User: A small helical binder has to cover greasy side chains on its target while satisfying the backbone groups and charges among them. How does that play out on the aminoglycoside phosphotransferase domain-containing protein of Agaricus bisporus?

The target: MSLSDLVHIANQLSSILTQMSSIKSRFICSVKNQALRNFFYPPSFEPKHPFSNSFFHRLPRNDAIHFVHGDLVPPNIMVEDSTITGIIDWASGGFYPSHWEYCRMWQYTSGNWVYILERVFPGRPRRMEIEAHRKLISMLANNF

The starting minibinder: MTAEEKRRLLEQVERNIDREEGKRKGRLLLNIMMAIGPEFTREEREAIDAVARRVVEAHGLKPLEEL

In silico complex, binder last:
Amino acid sequence: MSLSDLVHIANQLSSILTQMSSIKSRFICSVKNQALRNFFYPPSFEPKHPFSNSFFHRLPRNDAIHFVHGDLVPPNIMVEDSTITGIIDWASGGFYPSHWEYCRMWQYTSGNWVYILERVFPGRPRRMEIEAHRKLISMLANNF
Amino acid sequence: MTAEEKRRLLEQVERNIDREEGKRKGRLLLNIMMAIGPEFTREEREAIDAVARRVVEAHGLKPLEEL
Repeated sequence: MSLSDLVHIANQLSSILTQMSSIKSRFICSVKNQALRNFFYPPSFEPKHPFSNSFFHRLPRNDAIHFVHGDLVPPNIMVEDSTITGIIDWASGGFYPSHWEYCRMWQYTSGNWVYILERVFPGRPRRMEIEAHRKLISMLANNF
Repeated sequence: MTAEEKRRLLEQVERNIDREEGKRKGRLLLNIMMAIGPEFTREEREAIDAVARRVVEAHGLKPLEEL
């Protein structure tokens, strides 16, 4: 796959992400709603819960909540030549804080994908947030 | 969109899955998912994914992972 093909894919992904982020919500509405809602928007009284340790404070708070695919990685992106022709596996889709999609996408580490992501998301990857997200997802999967 | 309208759309794509029309309807499902996906329940999203995977198989669409 040429560099121009990767740039064309990156531009299409940027457009898709922009379109999804325009669909806002006031509330997290996902398959993991209650645990995620409690984590990012805890009750005003909360003596202790499993996600309150300092490690998870790395995740952004107060991010806008918008429509997210939840698993937007190369196995789920269908391409013909350099054109995205489909996106599959929407089962994790829902309303999440805006960092949710970013952190999931960066967990896939192939060279072509990293090159695409560097063009979609300028700047160095936010590695601490990406790792905290990975741990949070793992904990939520074990506790749902 | 009503549950009946969603079901009819999926049935139309499924009936035409081996034709070029089925491939175009698969792309239409992607556009609908981006535009009104929040209105779909988890079960409806899974049903859409099942149809989308059949379109992928019928037309030999390849994931970016393989490229």

Expert: Every structure and binding outcome here is computed, not measured. Each variant carries substitutions in the binder and is compared with the template, the best design so far.

User: Binder Arg45, in helix 3, hydrogen-bonds to the backbone of target Gly93. Briefly: arginine 45 to isoleucine and binding?

Expert: No predicted effect. Isoleucine packs against target Trp90, perhaps offsetting the lost bond.

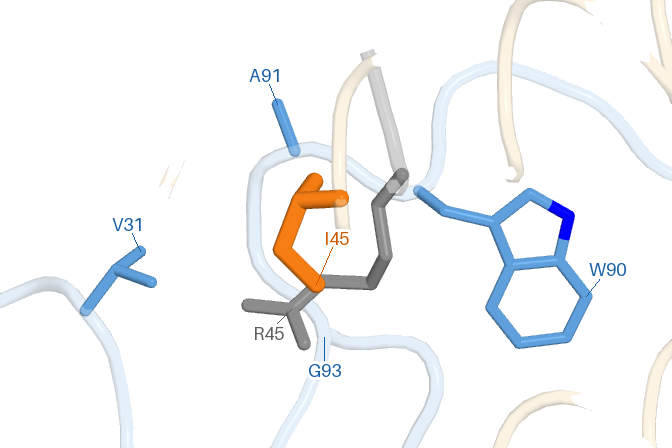
Arginine 45 to isoleucine near target Trp90 and Gly93, with the old side chain gray, the new orange and target residues blue. These views use one predicted model apiece and draw its polar contacts as dashes; the discussion ignores those that don't recur across predictions.

User: Binder Arg27 grazes target Thr85. In the binder's tail, Leu64 contacts target Ile9, Pro74, Val79, Trp113 and Ile116, and Leu67 target Met1 and Val79. Do arginine 27 to asparagine, leucine 64 to serine and leucine 67 to tyrosine reduce binding?

Expert: Yes, they are predicted to, and no reliable pose emerges. Small, polar serine may leave that hydrophobic pocket unfilled, though it isn't tested alone.

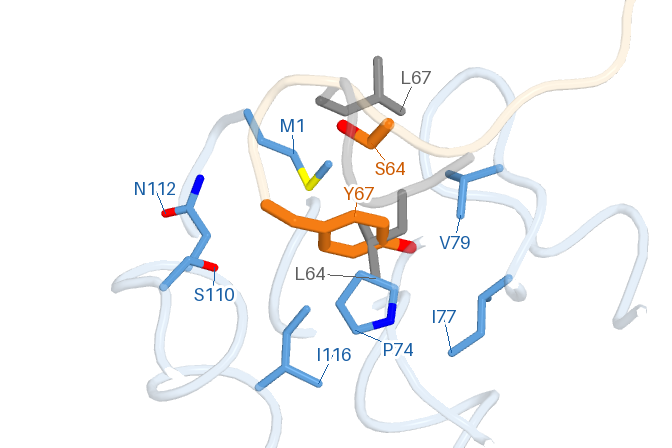
Leucine 64 to serine and leucine 67 to tyrosine near target Met1, Pro74 and Val79.

User: Binder Met33 touches target Trp90, and binder Glu65 hydrogen-bonds to target Tyr108. With methionine 33 to asparagine, glutamate 65 to alanine and leucine 67 to phenylalanine, is binding kept, gained or lost?

Expert: Likely kept. The packing survives, as does position 65's backbone bond to target Pro74, so the lost Tyr108 bond looks dispensable.

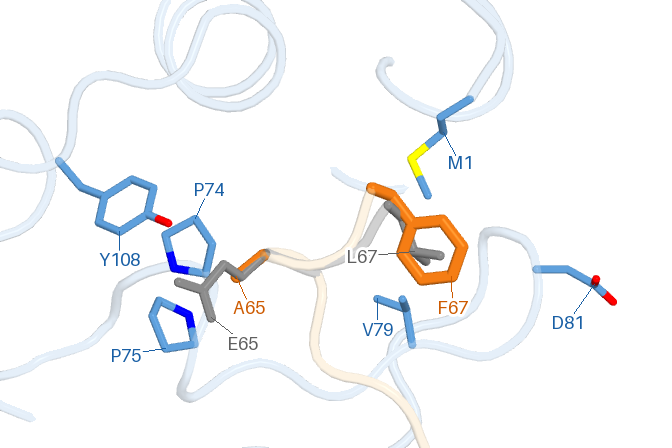
Glutamate 65 to alanine and leucine 67 to phenylalanine near target Met1, Pro74 and Tyr108.

User: Binder Lys23 forms a salt bridge with target Glu80. Following lysine 23 to arginine, how does binding compare?

Expert: It is predicted to be comparable. Arginine keeps the positive charge and the bridge.

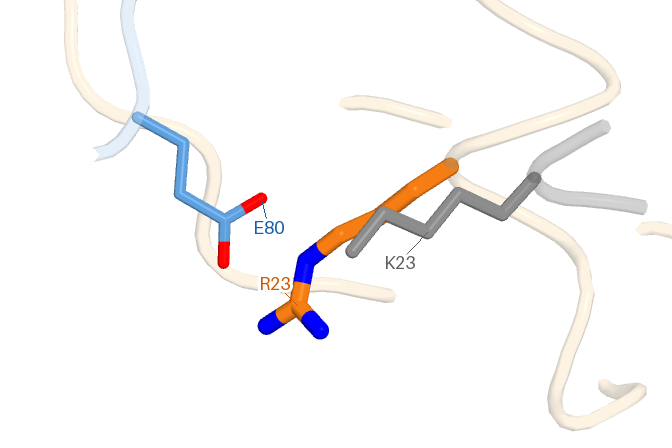
Lysine 23 to arginine beside target Glu80.

User: Binder Pro38 rests on target Phe67 and Phe95, and binder Pro63 on target Pro75 and Met78. How do methionine 33 to tryptophan, proline 38 to valine, proline 63 to tyrosine and glutamate 65 to valine alter recognition?

Expert: Predicted recognition worsens greatly. Without a trustworthy pose, the cause is unclear.

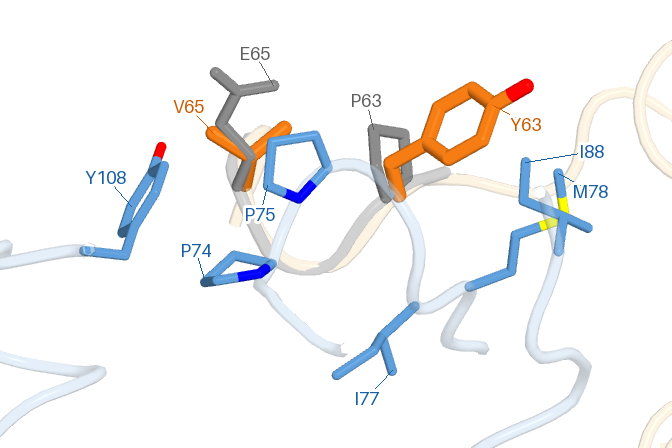
Proline 63 to tyrosine and glutamate 65 to valine near target Pro75 and Met78.

User: Binder Lys62 pairs backbone to backbone with target Val79, while binder His59 has no steady partner. Briefly: arginine 27 to alanine, methionine 33 to leucine, histidine 59 to phenylalanine, lysine 62 to arginine, and binding?

Expert: Impaired, in the prediction. The pose is too uncertain to explain why.

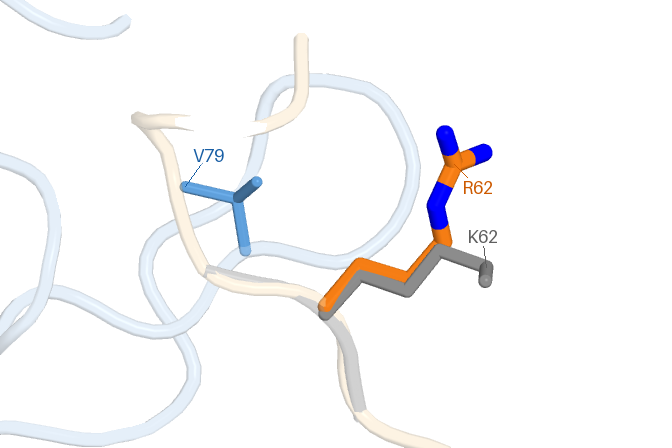
Lysine 62 to arginine beside target Val79.

User: Binder Glu46 brushes target Ala91. Do methionine 33 to proline, glutamate 46 to arginine, lysine 62 to arginine and proline 63 to threonine reduce binding?

Expert: Yes, predicted binding falls, with no dependable pose. Proline lacks the amide hydrogen that a helix needs and may distort helix 2.

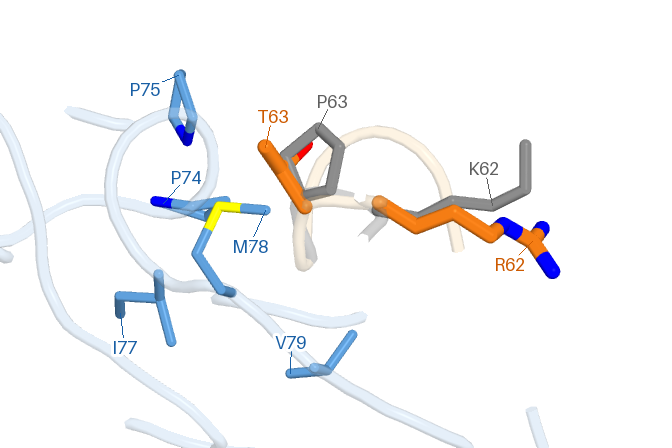
Proline 63 to threonine and lysine 62 to arginine near target Pro75, Met78 and Val79.

User: Binder Met34 contacts target Ile16 and Gln19. Is binding kept, gained or lost with methionine 34 to isoleucine, proline 38 to tryptophan, lysine 62 to arginine and proline 63 to phenylalanine?

Expert: Likely gained, and this becomes the template. Beyond their predecessors' contacts, Ile34 reaches target Met20, Trp38 target Ile23, and Phe63 target Asn76 and Ile88. Arg62 keeps the backbone pairing. Broader hydrophobic coverage probably helps, though the credit can't be divided.

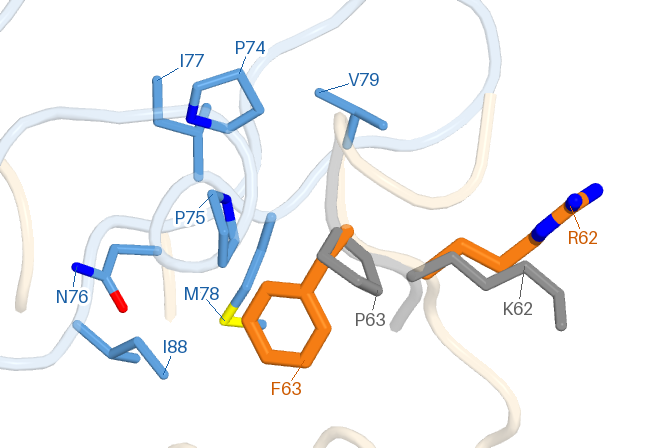
Proline 63 to phenylalanine and lysine 62 to arginine near target Pro75, Met78 and Ile88.

User: Binder Leu30 now lies against target Gly86 and Ile87. Following leucine 30 to methionine, how does binding compare?

Expert: It is predicted to be better, so methionine is carried forward. It also reaches target Ile84, while binder Ile34 picks up target Trp90. An unbranched, flexible chain may fit this strand more easily.

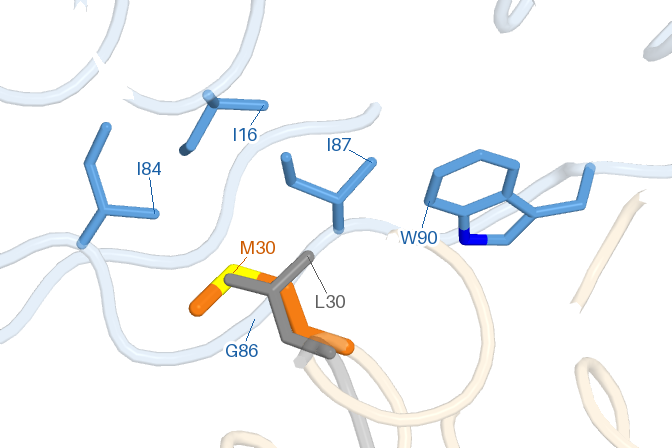
Leucine 30 to methionine near target Ile84, Gly86 and Ile87.

User: Binder Arg27 now makes a backbone bond with target Thr85. How do arginine 27 to tyrosine, isoleucine 34 to glycine, phenylalanine 63 to tyrosine and leucine 67 to methionine alter recognition?

Expert: It worsens sharply in the model. Tyr27 hydrogen-bonds to target Glu80 and Thr85, but Gly34 only skims the patch isoleucine covered, and Tyr63 loses target Asn76. Glycine is a plausible culprit, since it removes packing and destabilises helices.

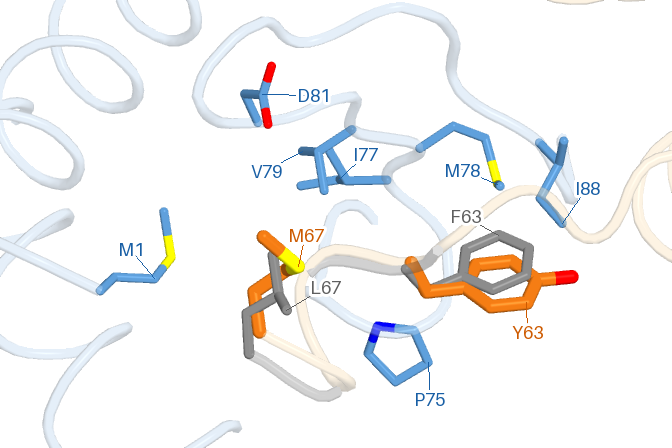
Phenylalanine 63 to tyrosine and leucine 67 to methionine near target Met1, Met78 and Ile88.

User: Binder Arg42 touches target Ala91, binder Glu65 lies on target Pro74 and Pro75, and binder Gly60 has no regular contact. Briefly: arginine 27 to isoleucine, arginine 42 to tryptophan, glycine 60 to lysine, glutamate 65 to serine, and binding?

Expert: Improved, by prediction, and all four join the template. Trp42 packs against target Lys32, Ser65 preserves the proline contacts, and Ile27 and Lys60 touch little. Binder Met30 shifts onto target Met78 and Ile88, and the Glu80 bridge disappears. These contacts don't single out a cause.

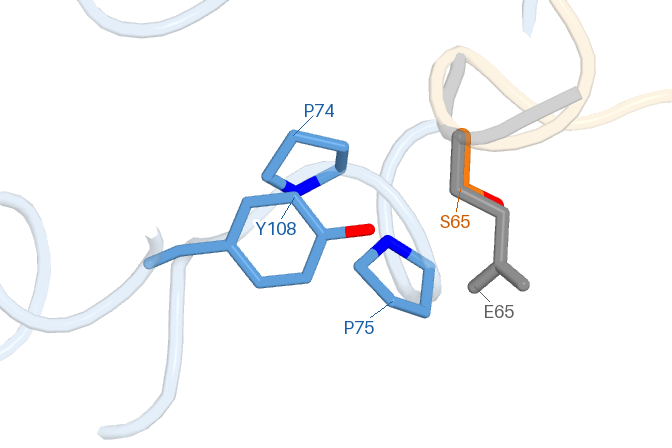
Glutamate 65 to serine near target Pro74, Pro75 and Tyr108.

User: Binder Met33 touches target Trp90, and binder Trp38 and Phe63 each cover a hydrophobic patch. Do methionine 33 to arginine, tryptophan 38 to proline and phenylalanine 63 to serine reduce binding?

Expert: Yes, the predicted loss is large, and the binder shifts. Arg33 and Pro38 find no steady contact, and Ser63 retains only target Pro75 and Met78. The two rings may have been holding the pose.

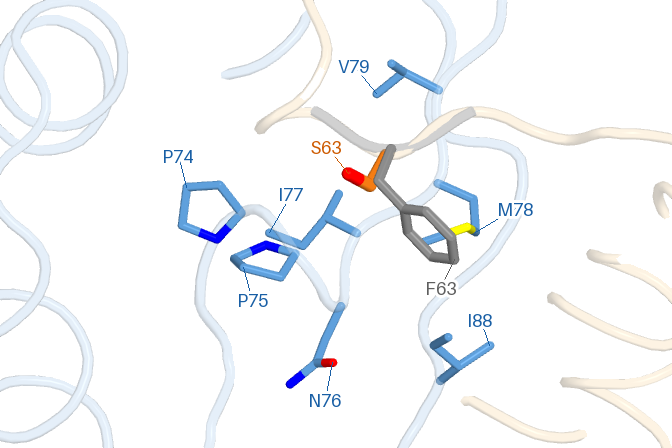
Phenylalanine 63 to serine near target Pro75, Met78 and Ile88.

User: Binder Phe40 grazes target Ser30, and binder Glu46 now forms a salt bridge with target Lys32. Is binding kept, gained or lost with phenylalanine 40 to glutamine, glutamate 46 to leucine, leucine 64 to isoleucine and leucine 67 to valine?

Expert: Likely lost, by a wide margin. Leu46 can't form the bridge, Val67 misses target Val79, and Gln40 makes little contact. Ile64 stays in the pocket, though it loses target Ile9. The missing bridge and shorter side chain at 67 may both contribute.

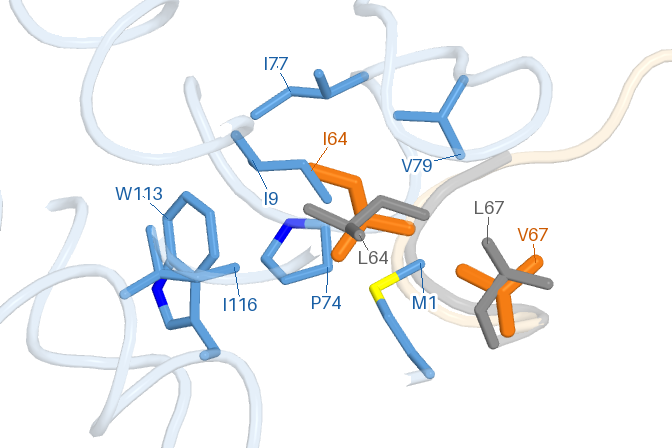
Leucine 64 to isoleucine and leucine 67 to valine near target Met1, Val79 and Trp113.

User: Binder Met30 sits on target Met78 and Ile88. Following methionine 30 to leucine, how does binding compare?

Expert: Comparably, in the model, so methionine stays. Leucine keeps both contacts and adds target Gly86. Methionine's earlier advantage apparently depends on its surroundings.

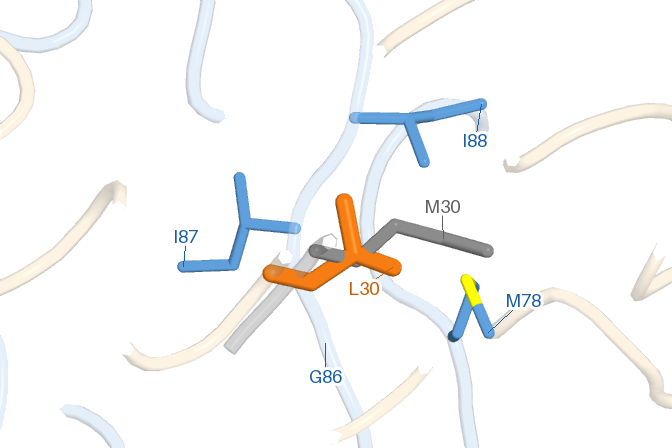
Methionine 30 to leucine near target Met78, Gly86 and Ile88.

User: Binder Arg45 now hydrogen-bonds to target Ser30, Trp90 and Gly93. How does arginine 45 to glutamate alter recognition?

Expert: Predicted recognition worsens. Glutamate gains a salt bridge with target Arg37 but sits near negatively charged target Asp89. Since isoleucine is tolerated in the starting design, repulsion seems a likelier cause than losing arginine's bonds.

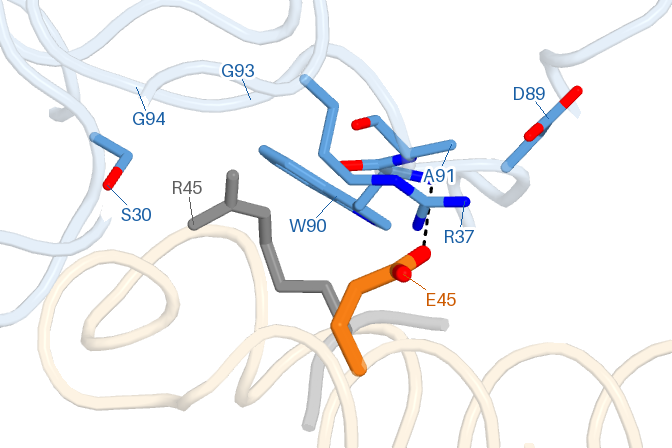
Arginine 45 to glutamate near target Arg37, Asp89 and Trp90.

User: Binder Asn31 bonds to target Thr85's backbone, and binder Gly37 skims target Phe67. Binder Asp49 bonds to the backbone of target Asp89, Trp90 and Ala91, and binder Arg53 pairs with Asp89's charge. Briefly: asparagine 31 to glutamate, glycine 37 to glutamate, aspartate 49 to asparagine, arginine 53 to lysine, and binding?

Expert: Severely impaired, by prediction, with no credible pose. Glutamate at 37 might force bulk and charge against a hydrophobic surface.

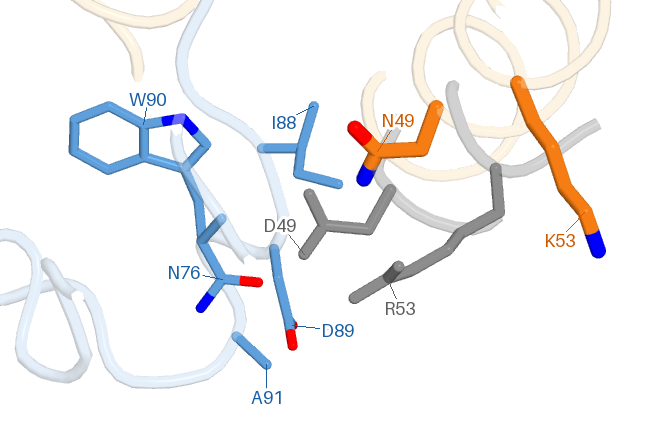
Aspartate 49 to asparagine and arginine 53 to lysine near target Asp89 and Trp90.

User: Binder Arg62, Leu64 and Leu67 all meet target Val79. Do arginine 45 to glutamate, arginine 62 to valine, leucine 64 to valine and leucine 67 to phenylalanine reduce binding?

Expert: Yes, predicted binding drops steeply, and the pose is unresolved. Glu45 is already unfavorable alone, and valine may underfill the pocket at 64.

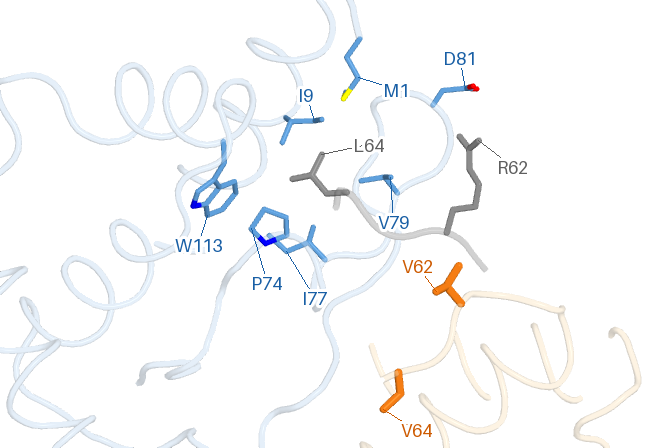
Leucine 64 to valine and arginine 62 to valine, laid onto the template's pose near target Val79 and Trp113.

User: Binder Gly26 has no steady contact, and binder Asp49 lies close to the like charge of target Asp89. Is binding kept, gained or lost with glycine 26 to leucine, aspartate 49 to asparagine and leucine 64 to isoleucine?

Expert: Likely gained, giving a new template. Leu26 reaches target Met78, Asn49 keeps a bond to Asp89's backbone without the repulsion, and Ile64 occupies the pocket, bonding to the backbone of target Pro74 and Ile77. Added packing and charge relief may both help. Asn49 and Ile64 also appear in weaker variants, where the accompanying substitutions probably matter more.

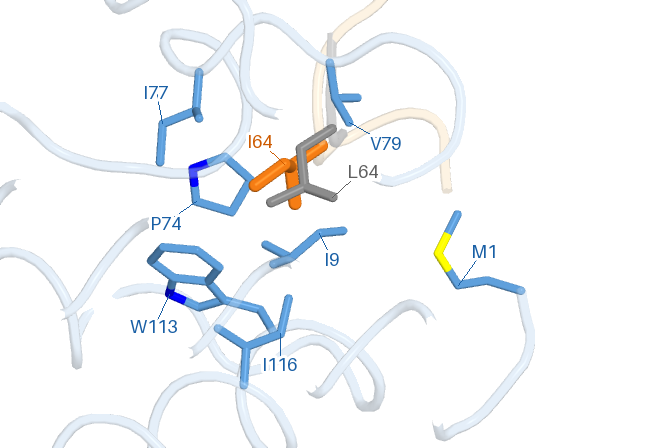
Leucine 64 to isoleucine near target Pro74, Ile77, Val79 and Trp113.

User: Which design comes out best?

Expert: That last variant, predicted to bind far better than the start, with a confidently modelled interface.

Its sequence: MTAEEKRRLLEQVERNIDREEGKRKLILLMNIMIAIGWEFTWEEREAINAVARRVVEAHKLRFISEL

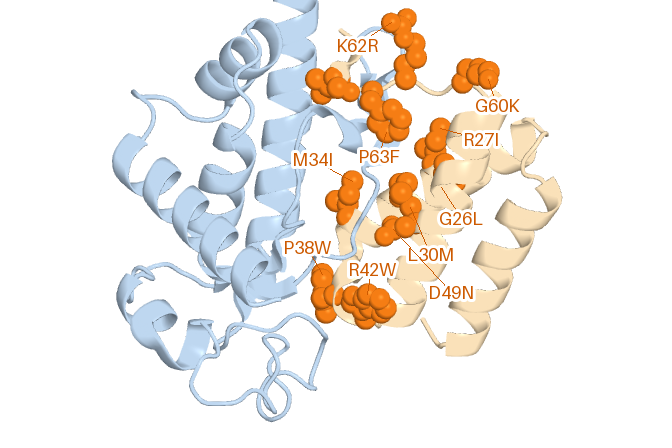
The final complex, with the target pale blue, the binder pale orange and side chains that differ from the start as orange spheres.

User: What does this target want from a binder?

Expert: The predictions favor broad hydrophobic coverage, though most evidence comes from grouped substitutions. On binder helix 2, that means leucine at 26 against target Met78, methionine or leucine at 30 against target Ile88, isoleucine at 34 between target Ile16 and Trp90, and tryptophan at 38 over target Phe67 and Phe95.

In the tail, they favor phenylalanine at 63, leucine or isoleucine at 64 in the pocket by target Val79 and Trp113, and leucine or phenylalanine at 67. Positions 62, 64 and 65 supply backbone hydrogen bonds, and a small side chain suffices at 65. Near target Asp89, arginine at 45 and neutral asparagine at 49 fit well.

They disfavor negative charge at 45 and, less certainly, shrinking the side chains at 34, 38, 63, 64 or 67, placing proline at 33 or glutamate at 37, and giving up glutamate at 46.